Q: An exposed tryptophan lies on a strand of the target, a fluoroacetyl-CoA-specific thioesterase-like domain-containing protein from Thermofilaceae, and a nanobody's CDR1 and CDR3 loops gather around it.

The target is: MSQGETFSRLYTVSREHIAKHVSLEGTGILSTPSMIAFMEEASRIFLDGKLPESQTTVGVHIDVYHVAPALLGSQVEIRGRVLRDTGKRVVLWLEAWCGETLIGYAVHERAVIDKKEYASRIISMIATKMGG

The starting nanobody is: QVKLQESGGGLVQPGGSLRLSCASSVPVRDLPLLGWYRQAPGKQRELVAGIAKGGFTFYADSVKGRFTISRDDAKNTVFLQMNSLTTEDTAVYYCNAKLEPRGRIGEYWGQGTQVTVSS

The predicted pose of the binder on its target:
């Protein structure tokens, strides 16, 4: 993976992405958790394309600001840039845009993991909680 | 207009220390991302260190453990403490900031300060 590389991914705001506590029937605004989910998914998909099939990334830190609303049915573009890549950790600059309106931005860190090793760790945690 | 002014560069022996400063014309506490980059002769500009608005810091592998980025909101200044310097650290060091004026993201650079590590 190379520092300075950019990517983008487009998302449509659907009913499962809205902030239900402030939404009116037939309308709504993008929730902060859903904006963050778009940012994480866009980052993961981009990084998966740079990694062997045996690997992926998980989020370990995000410093995020949600600065404007986006309406139900609108498109949100996630724009990313790799700030730092050590092979084990990647730090990204992320922006979310709805047309010409900045919706949010973030500094986001992801850890590279081996899928089988990670799955084995989770299975071990489940066995411990079940008494075994 | 956003202006960034670096200072603190100079000549130092290997193993020595320097502290770089970057004065900002706008409050640094409001800037989404502040950073230090460097460019050695014949090389591309590379990230050295960054600090996010919320205080998260990150470093290039080559400087981790030796360099510390920090900011002083009262002085509107970002610092780079550089310890255990080697000749590979010789470069022009640039301050960089991202800023959100009027719902847009701008990126701003200082003029650079020369750091020379020479035996």
């Amino acid at each position: 993976m190379s520092q300075g590389e950019t990517f983008s991914r487009l998302y449509t705001v659907s009913r499962e992405h809205i902030a239900k506590h402030v939404s009116l029937e037939g309308t709504g605004i993008l929730s902060t958790p859903s904006m963050i989910a778009f940012m994480e998914e866009a980052s993961r998909i981009f990084l998966d394309g740079k990694l062997p099939e045996s690997q992926t990334t998980v989020g370990v830190h995000i410093d995020v600001y949600h600065v404007a609303p986006a309406l139900l049915g609108s498109q949100v573009e996630i724009r990313g840039r790799v700030l730092r890549d050590t092979g084990k950790r990647v730090v990204l600059w992320l922006e979310a845009w709805c047309g010409e309106t900045l919706i949010g931005y973030a500094v986001h860190e992801r850890a590279v993991i081996d899928k089988k090793e990670y799955a084995s760790r989770i299975i071990s945690m489940i066995a411990t909680k079940m008494g075994g | 207009q956003v202006k960034l002014q670096e200072s603190g560069g100079g000549l130092v022996q290997p193993g020595g220390s320097l502290r770089l400063s970057c004065a900002s014309s706008v409050p640094v506490r409001d800037l989404p991302l502040l950073g230090w980059y460097r460019q050695a002769p014949g090389k591309q500009r590379e990230l050295v260190a960054g600090i996010a608005k919320g205080g998260f810091t990150f470093y290039a592998d080559s400087v981790k453990g030796r360099f510390t980025i920090s900011r002083d909101d009262a002085k509107n200044t970002v610092f780079l403490q550089m310890n255990s310097l080697t000749t590979e650290d010789t470069a022009v060091y640039y301050c960089n900031a991202k800023l959100e004026p009027r719902g847009r993201i701008g990126e701003y650079w200082g003029q650079g300060t020369q750091v020379t590590v020479s035996s």

How do they meet?

A: That tryptophan is the target's Trp93, with each chain numbered sequentially, not by an antibody scheme. It shares a largely hydrophobic face with target Leu83, Val91, Tyr105 and Val107, bordered by charged Asp63, Arg81 and Arg84. All structures and binding effects here are computed, not measured, and may be mistaken.

Q: Binder Lys53 touches target Tyr65 and hydrogen-bonds to target Tyr105, which binder Glu100 also touches. Would changing lysine 53 to glutamate and glutamate 100 to tyrosine disrupt binding?

A: Yes, predicted binding is severely disrupted, and no reliable pose emerges. The new acid may be repelled by target Asp63, but either substitution could be responsible.

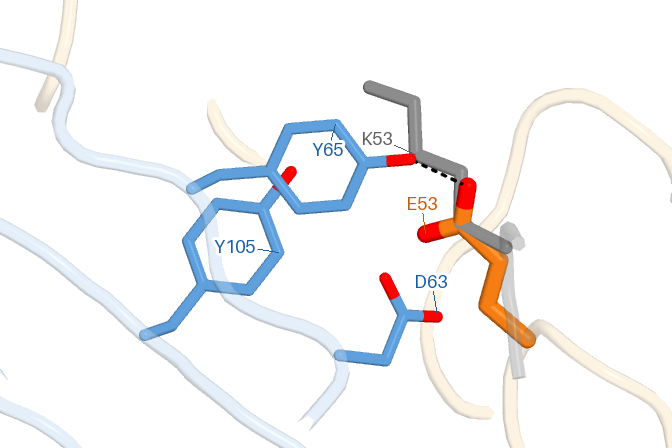
Lysine 53 to glutamate, with the old side chain gray, the new one orange, and target Asp63, Tyr65 and Tyr105 blue. In every panel, a dashed line is a polar contact in that particular model; the discussion ignores those that don't recur across predictions.

Q: Binder Gly54 bonds through its backbone to target Asp63, Phe56 covers target His61, Val91, Val107 and Glu109, and Ile105 meets target Trp93, Glu95, Trp97 and Leu102. Does a mutant with glycine 54 to glutamate, phenylalanine 56 to tryptophan and isoleucine 105 to serine hold on more tightly?

A: Seemingly not; its predicted grip loosens greatly, and its placement is uncertain. Charge repulsion, crowding and lost hydrophobic contact could all contribute.

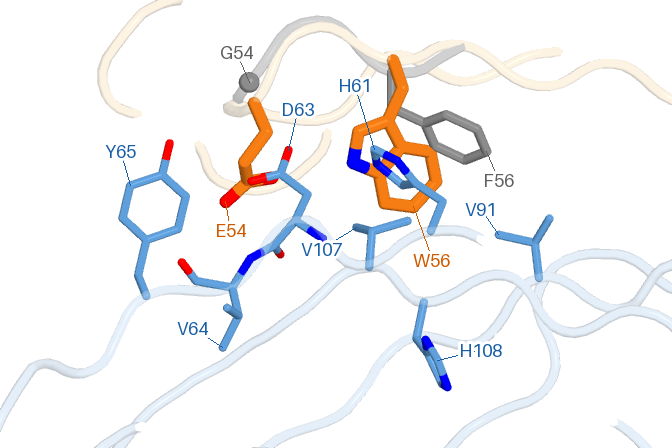
Phenylalanine 56 to tryptophan and glycine 54 to glutamate, overlaid on the earlier pose by target His61, Asp63 and Val107.

Q: Beside Gly54's backbone bond, binder Gly55 only grazes target Asp63. How does binding shift, if at all, with glycine 54 to asparagine and glycine 55 to aspartate?

A: It shifts downward in the prediction. Asn54 touches target Asp63 without the backbone bond, Asp55 finds no lasting partner, and Phe56 leaves target Val91. These losses apparently outweigh contacts gained elsewhere.

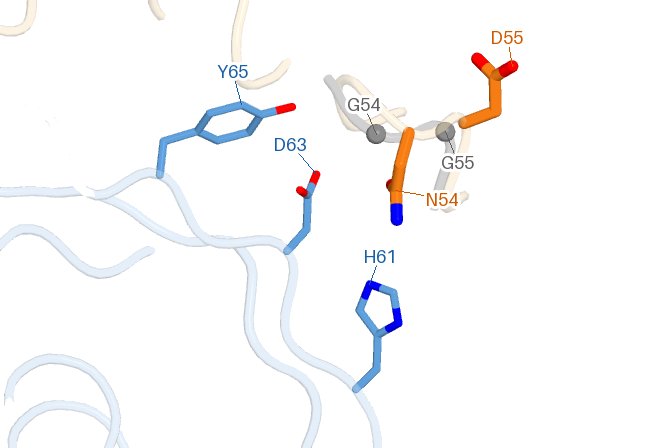
Glycine 54 to asparagine and glycine 55 to aspartate, by target His61, Asp63 and Tyr65.

Q: Binder Phe56 covers the patch around target Val107, Phe58 rests on target Leu83, Arg84 and Val91, and Tyr59's backbone bonds to that arginine. Would phenylalanine 56 to leucine, phenylalanine 58 to leucine and tyrosine 59 to histidine disrupt binding?

A: Yes, modelled binding suffers badly, with no dependable pose. Leucines may be too small to replace the two rings.

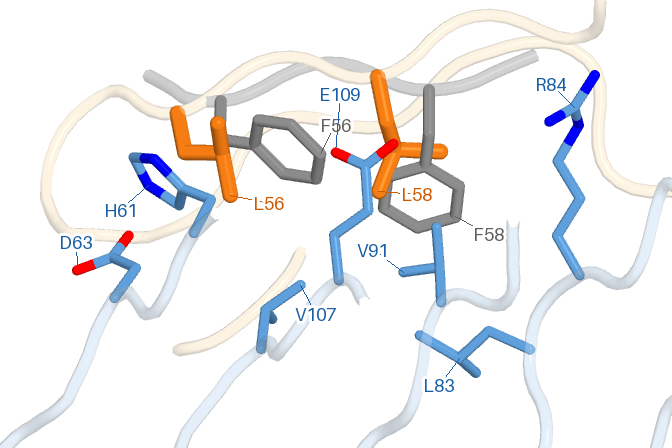
Phenylalanines 56 and 58 to leucine, by target His61, Leu83, Arg84 and Val91.

Q: Binder Ala52 touches target Val107, and Lys98 lies on target Trp93 near Arg81. Do alanine 52 to serine and lysine 98 to phenylalanine give a tighter hold?

A: Seemingly yes; predicted binding improves, and this becomes the working design. Ser52 keeps its contact and adds a hydrogen bond to target Asp63. Phe98 stays on target Trp93 without putting a positive charge beside Arg81. Either could explain the gain.

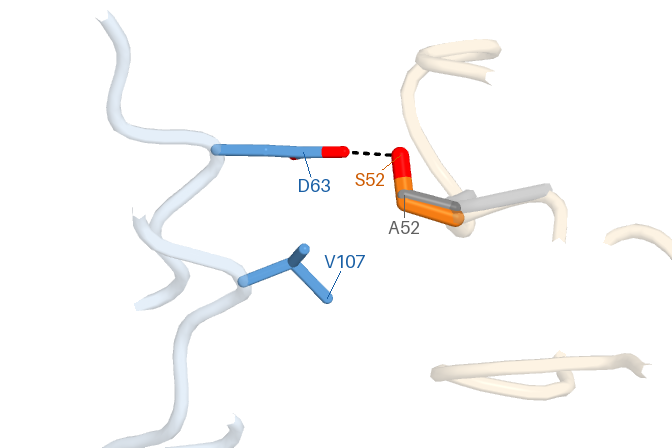
Alanine 52 to serine, by target Asp63 and Val107.

Q: Binder Gly54 bonds to target Asp63, Phe58 covers the patch at target Leu83, and Glu100 touches target Tyr105. How does binding shift with glycine 54 to glutamate, phenylalanine 58 to glutamate and glutamate 100 to aspartate?

A: Computed binding shifts far downward, leaving the pose unresolved. An acid probably suits neither the hydrophobic patch nor the surroundings of target Asp63.

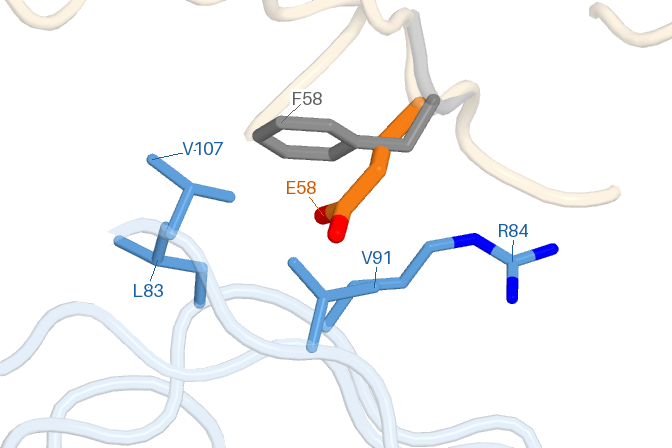
Phenylalanine 58 to glutamate, overlaid on the earlier pose by target Leu83, Arg84 and Val91.

Q: Binder Phe98 and Ile105 share target Trp93, while Glu100 meets target Tyr105. Would phenylalanine 98 to tryptophan, glutamate 100 to aspartate and isoleucine 105 to leucine disrupt binding?

A: Yes, a large loss is predicted. Trp98 touches target Arg81 as well as Trp93, Leu105 keeps isoleucine's partners, and Asp100 loses steady contact. The shorter acid or bulkier ring may fit poorly, though the contacts hardly explain so large a drop.

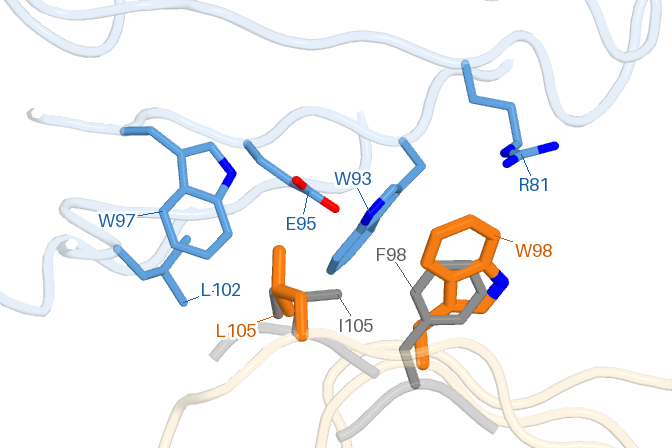
Isoleucine 105 to leucine and phenylalanine 98 to tryptophan, by target Arg81, Trp93 and Trp97.

Q: Binder Pro32 sits against target Trp93 and Tyr105, and Gly103 brushes target Trp97, Glu100 and Leu102. Do proline 32 to arginine and glycine 103 to alanine tighten the hold?

A: Seemingly not; the modelled grip loosens sharply. Arg32 hydrogen-bonds to target Tyr105 but leaves Trp93, and Ala103 remains peripheral. Binder Lys53 and Glu100 lose their links to that tyrosine, suggesting arginine displaces them.

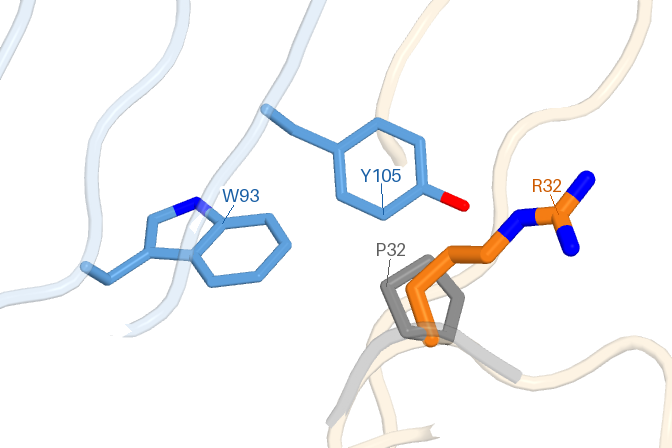
Proline 32 to arginine, by target Trp93 and Tyr105.

Q: Binder Ser52 and Gly54 both hydrogen-bond to target Asp63. Can you tell me how binding shifts with serine 52 to valine and glycine 54 to lysine?

A: It is predicted to shift steeply downward, without a trustworthy pose. Valine lacks serine's hydroxyl, and lysine may crowd the turn despite its complementary charge.

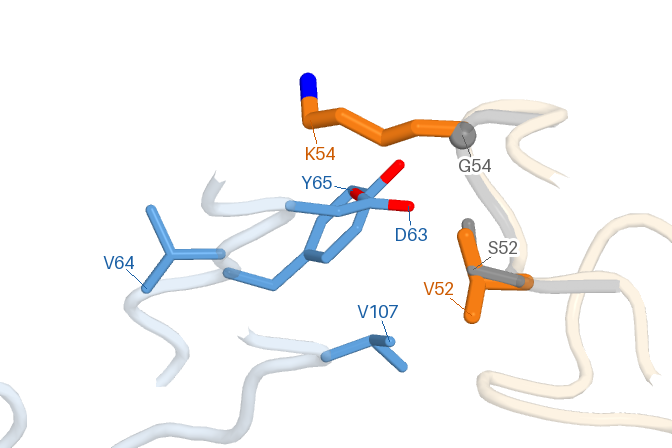
Serine 52 to valine and glycine 54 to lysine, overlaid on the earlier pose by target Asp63, Tyr65 and Val107.

Q: Binder Pro32 touches target Trp93 and Tyr105, and Phe58 touches target Leu83, Arg84 and Val91. Would proline 32 to arginine and phenylalanine 58 to glycine disrupt binding?

A: Yes, expected binding falls heavily, and no clear pose remains. Removing the ring probably uncovers the hydrophobic patch, though arginine may also hurt.

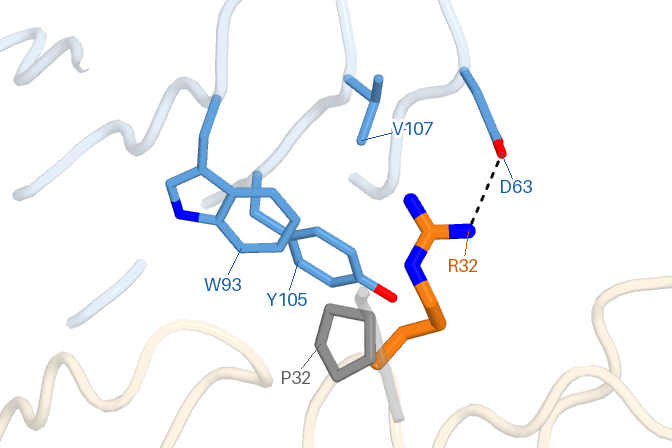
Proline 32 to arginine, by target Asp63, Trp93, Tyr105 and Val107.

Q: Binder Phe56 reaches target Val91, Val107 and Glu109, Tyr59 bonds to target Arg84, and Gly103 skims target Leu102. Does a mutant with phenylalanine 56 to isoleucine, tyrosine 59 to methionine and glycine 103 to serine grip more tightly?

A: Seemingly not; its computed grip is much looser. Met59 keeps the backbone bond and Ser103 stays marginal, but Ile56 reaches only target His61 and Asp63. The missing ring is the likeliest cause.

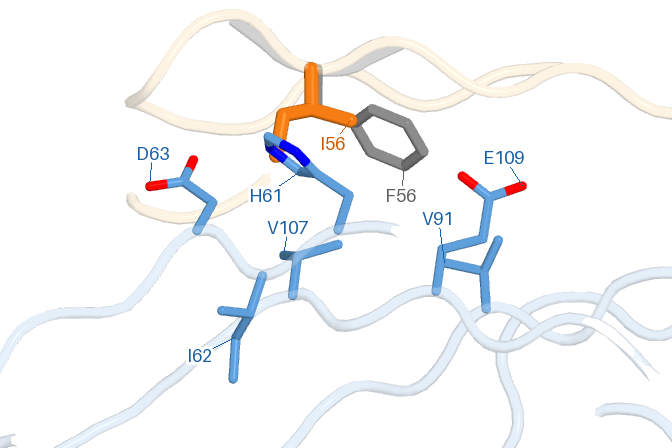
Phenylalanine 56 to isoleucine, by target His61, Asp63, Val91 and Val107.

Q: Binder Pro32 meets target Trp93 and Tyr105, while Leu99 has no stable target contact. How does binding shift with proline 32 to alanine and leucine 99 to tyrosine?

A: Predicted binding shifts upward, and both substitutions join the working design. Ala32 keeps the same partners and Tyr99 gains none, so the contacts don't explain it. Loop shape might.

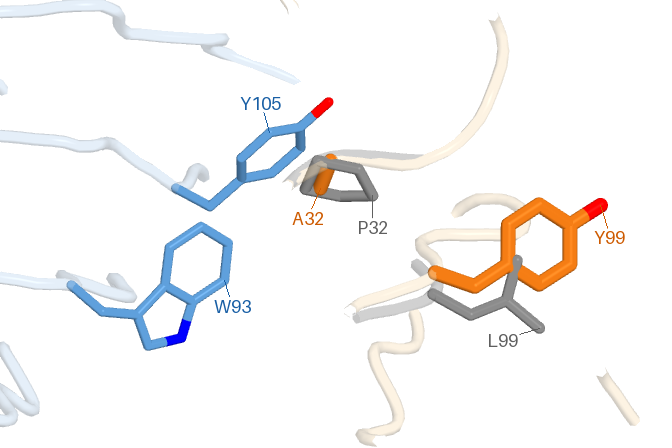
Proline 32 to alanine and leucine 99 to tyrosine, with target Trp93 and Tyr105.

Q: Binder Gly54 bonds to target Asp63, and Gly103 now pairs backbone to backbone with target Leu102. Would glycine 54 to serine and glycine 103 to lysine disrupt binding?

A: No, modelled binding looks undisturbed, and the working design stays as it is. Both bonds survive, Ser54 adds another to target Asp63, and Lys103 reaches target Val67 and Ala68. Lost packing by binder Ser52 and Phe56 may offset these gains.

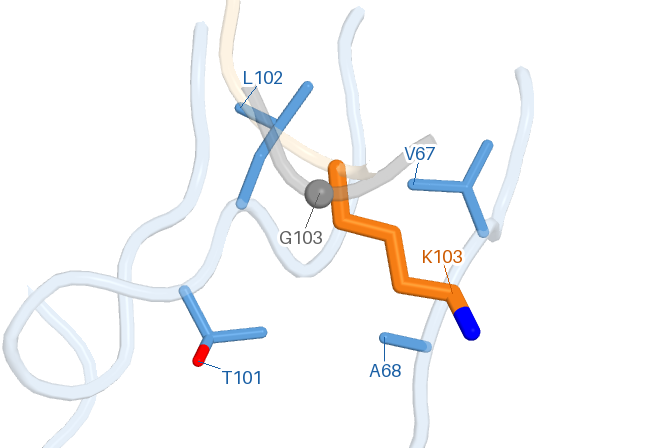
Glycine 103 to lysine, by target Val67, Ala68 and Leu102.

Q: With binder Gly54 on target Asp63 and Phe56 over target Val91 and Val107, do glycine 54 to tyrosine and phenylalanine 56 to arginine strengthen the hold?

A: Seemingly not; the predicted grip weakens greatly. Tyr54 keeps the backbone bond, and Arg56 forms a salt bridge with target Glu109 but leaves both valines. Binder Leu33 also loses target Leu83. The charge pair apparently cannot replace hydrophobic packing.

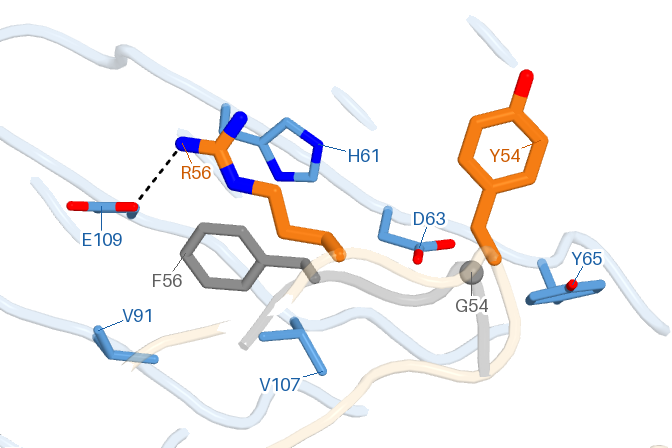
Phenylalanine 56 to arginine and glycine 54 to tyrosine, by target His61, Asp63 and Glu109.

Q: Binder Phe56 touches target His61, Glu109 and those valines, and Phe98 touches target Trp93. How does binding shift with phenylalanine 56 to tyrosine and phenylalanine 98 to isoleucine?

A: It doesn't shift appreciably in the prediction, and neither is kept. Tyr56 loses target Val91 but hydrogen-bonds to Glu109, and Ile98 still meets target Trp93. Retaining a ring and a hydrophobic side chain probably preserves most of the fit.

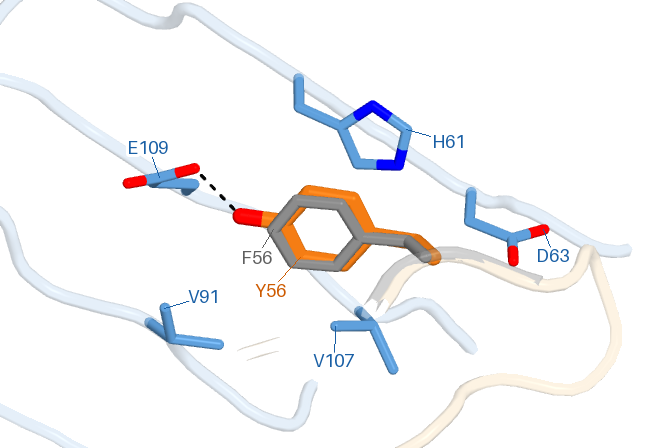
Phenylalanine 56 to tyrosine, by target His61, Val107 and Glu109.

Q: Binder Phe56 covers that same patch, and Glu107 forms a salt bridge with target Arg81. Would phenylalanine 56 to serine and glutamate 107 to aspartate disrupt binding?

A: Yes, computed binding is strongly disrupted. Ser56 retains only target His61, now with a hydrogen bond, and Asp107 loses the bridge. Both seem too short.

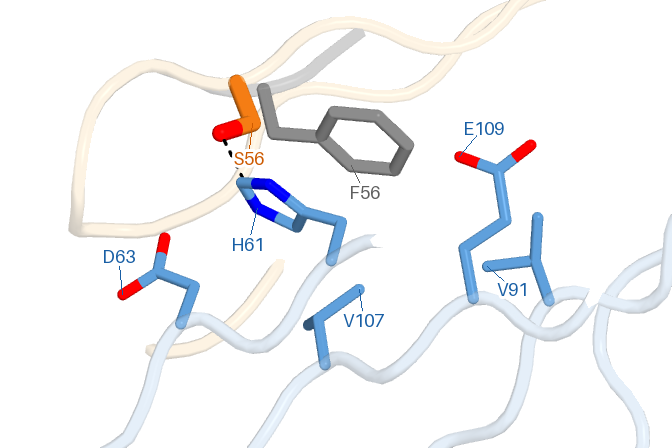
Phenylalanine 56 to serine, by target His61, Val91 and Val107.

Q: Binder Gly54 and Gly103 make backbone bonds to target Asp63 and Leu102 respectively, while Pro101 has no steady partner. Do glycine 54 to serine, proline 101 to alanine and glycine 103 to phenylalanine give a tighter hold?

A: Seemingly yes; predicted binding improves, and all three enter the working design. Ser54 hydrogen-bonds to target Asp63, Ala101 stays free, and Phe103 keeps its backbone bond while covering target Val67, Ala68 and Thr101. That packing plausibly outweighs losses such as Ala32's contact with target Trp93, though no mutant isolates it.

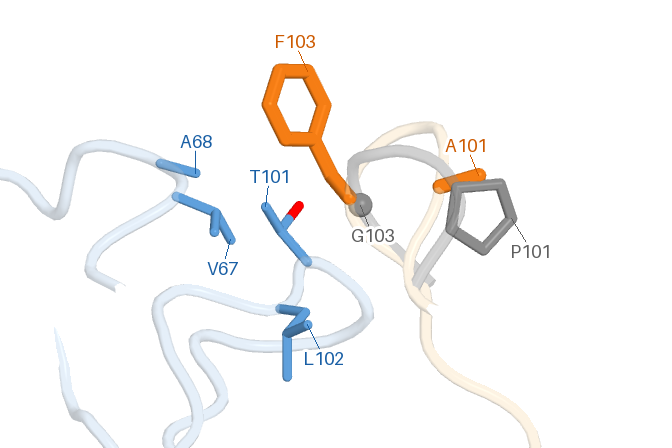
Glycine 103 to phenylalanine and proline 101 to alanine, by target Val67, Ala68, Thr101 and Leu102.

Q: Which design comes out best?

A: The one carrying Ala32, Ser52, Ser54, Phe98, Tyr99, Ala101 and Phe103. It is predicted to bind far better than the start, with a confidently modelled interface.

Its sequence is: QVKLQESGGGLVQPGGSLRLSCASSVPVRDLALLGWYRQAPGKQRELVAGISKSGFTFYADSVKGRFTISRDDAKNTVFLQMNSLTTEDTAVYYCNAFYEARFRIGEYWGQGTQVTVSS

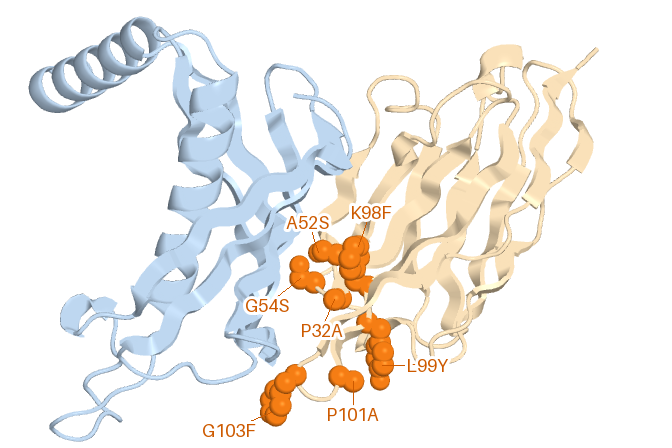
The final complex, with the target pale blue, the binder pale orange and side chains that differ from the start as orange spheres.

Q: What does this target want from a binder?

A: The predictions favor hydrophobic cover for its strands: aromatic rings at binder positions 56 and 58, and nonpolar side chains at 33, 98 and 105 around target Trp93. A ring at binder 103 appears to extend that cover toward target Val67 and Ala68. They also favor a small residue at binder 32, small hydrogen-bonding residues at 52 and 54 facing target Asp63, and glutamate's reach at binder 100 and 107, toward target Tyr105 and Arg81 respectively.

They argue against removing the rings at binder 56 and 58, putting acids at 53 to 55, crowding 32 or 54, and shortening either glutamate. Because every mutant combines substitutions, each single-position preference remains an inference.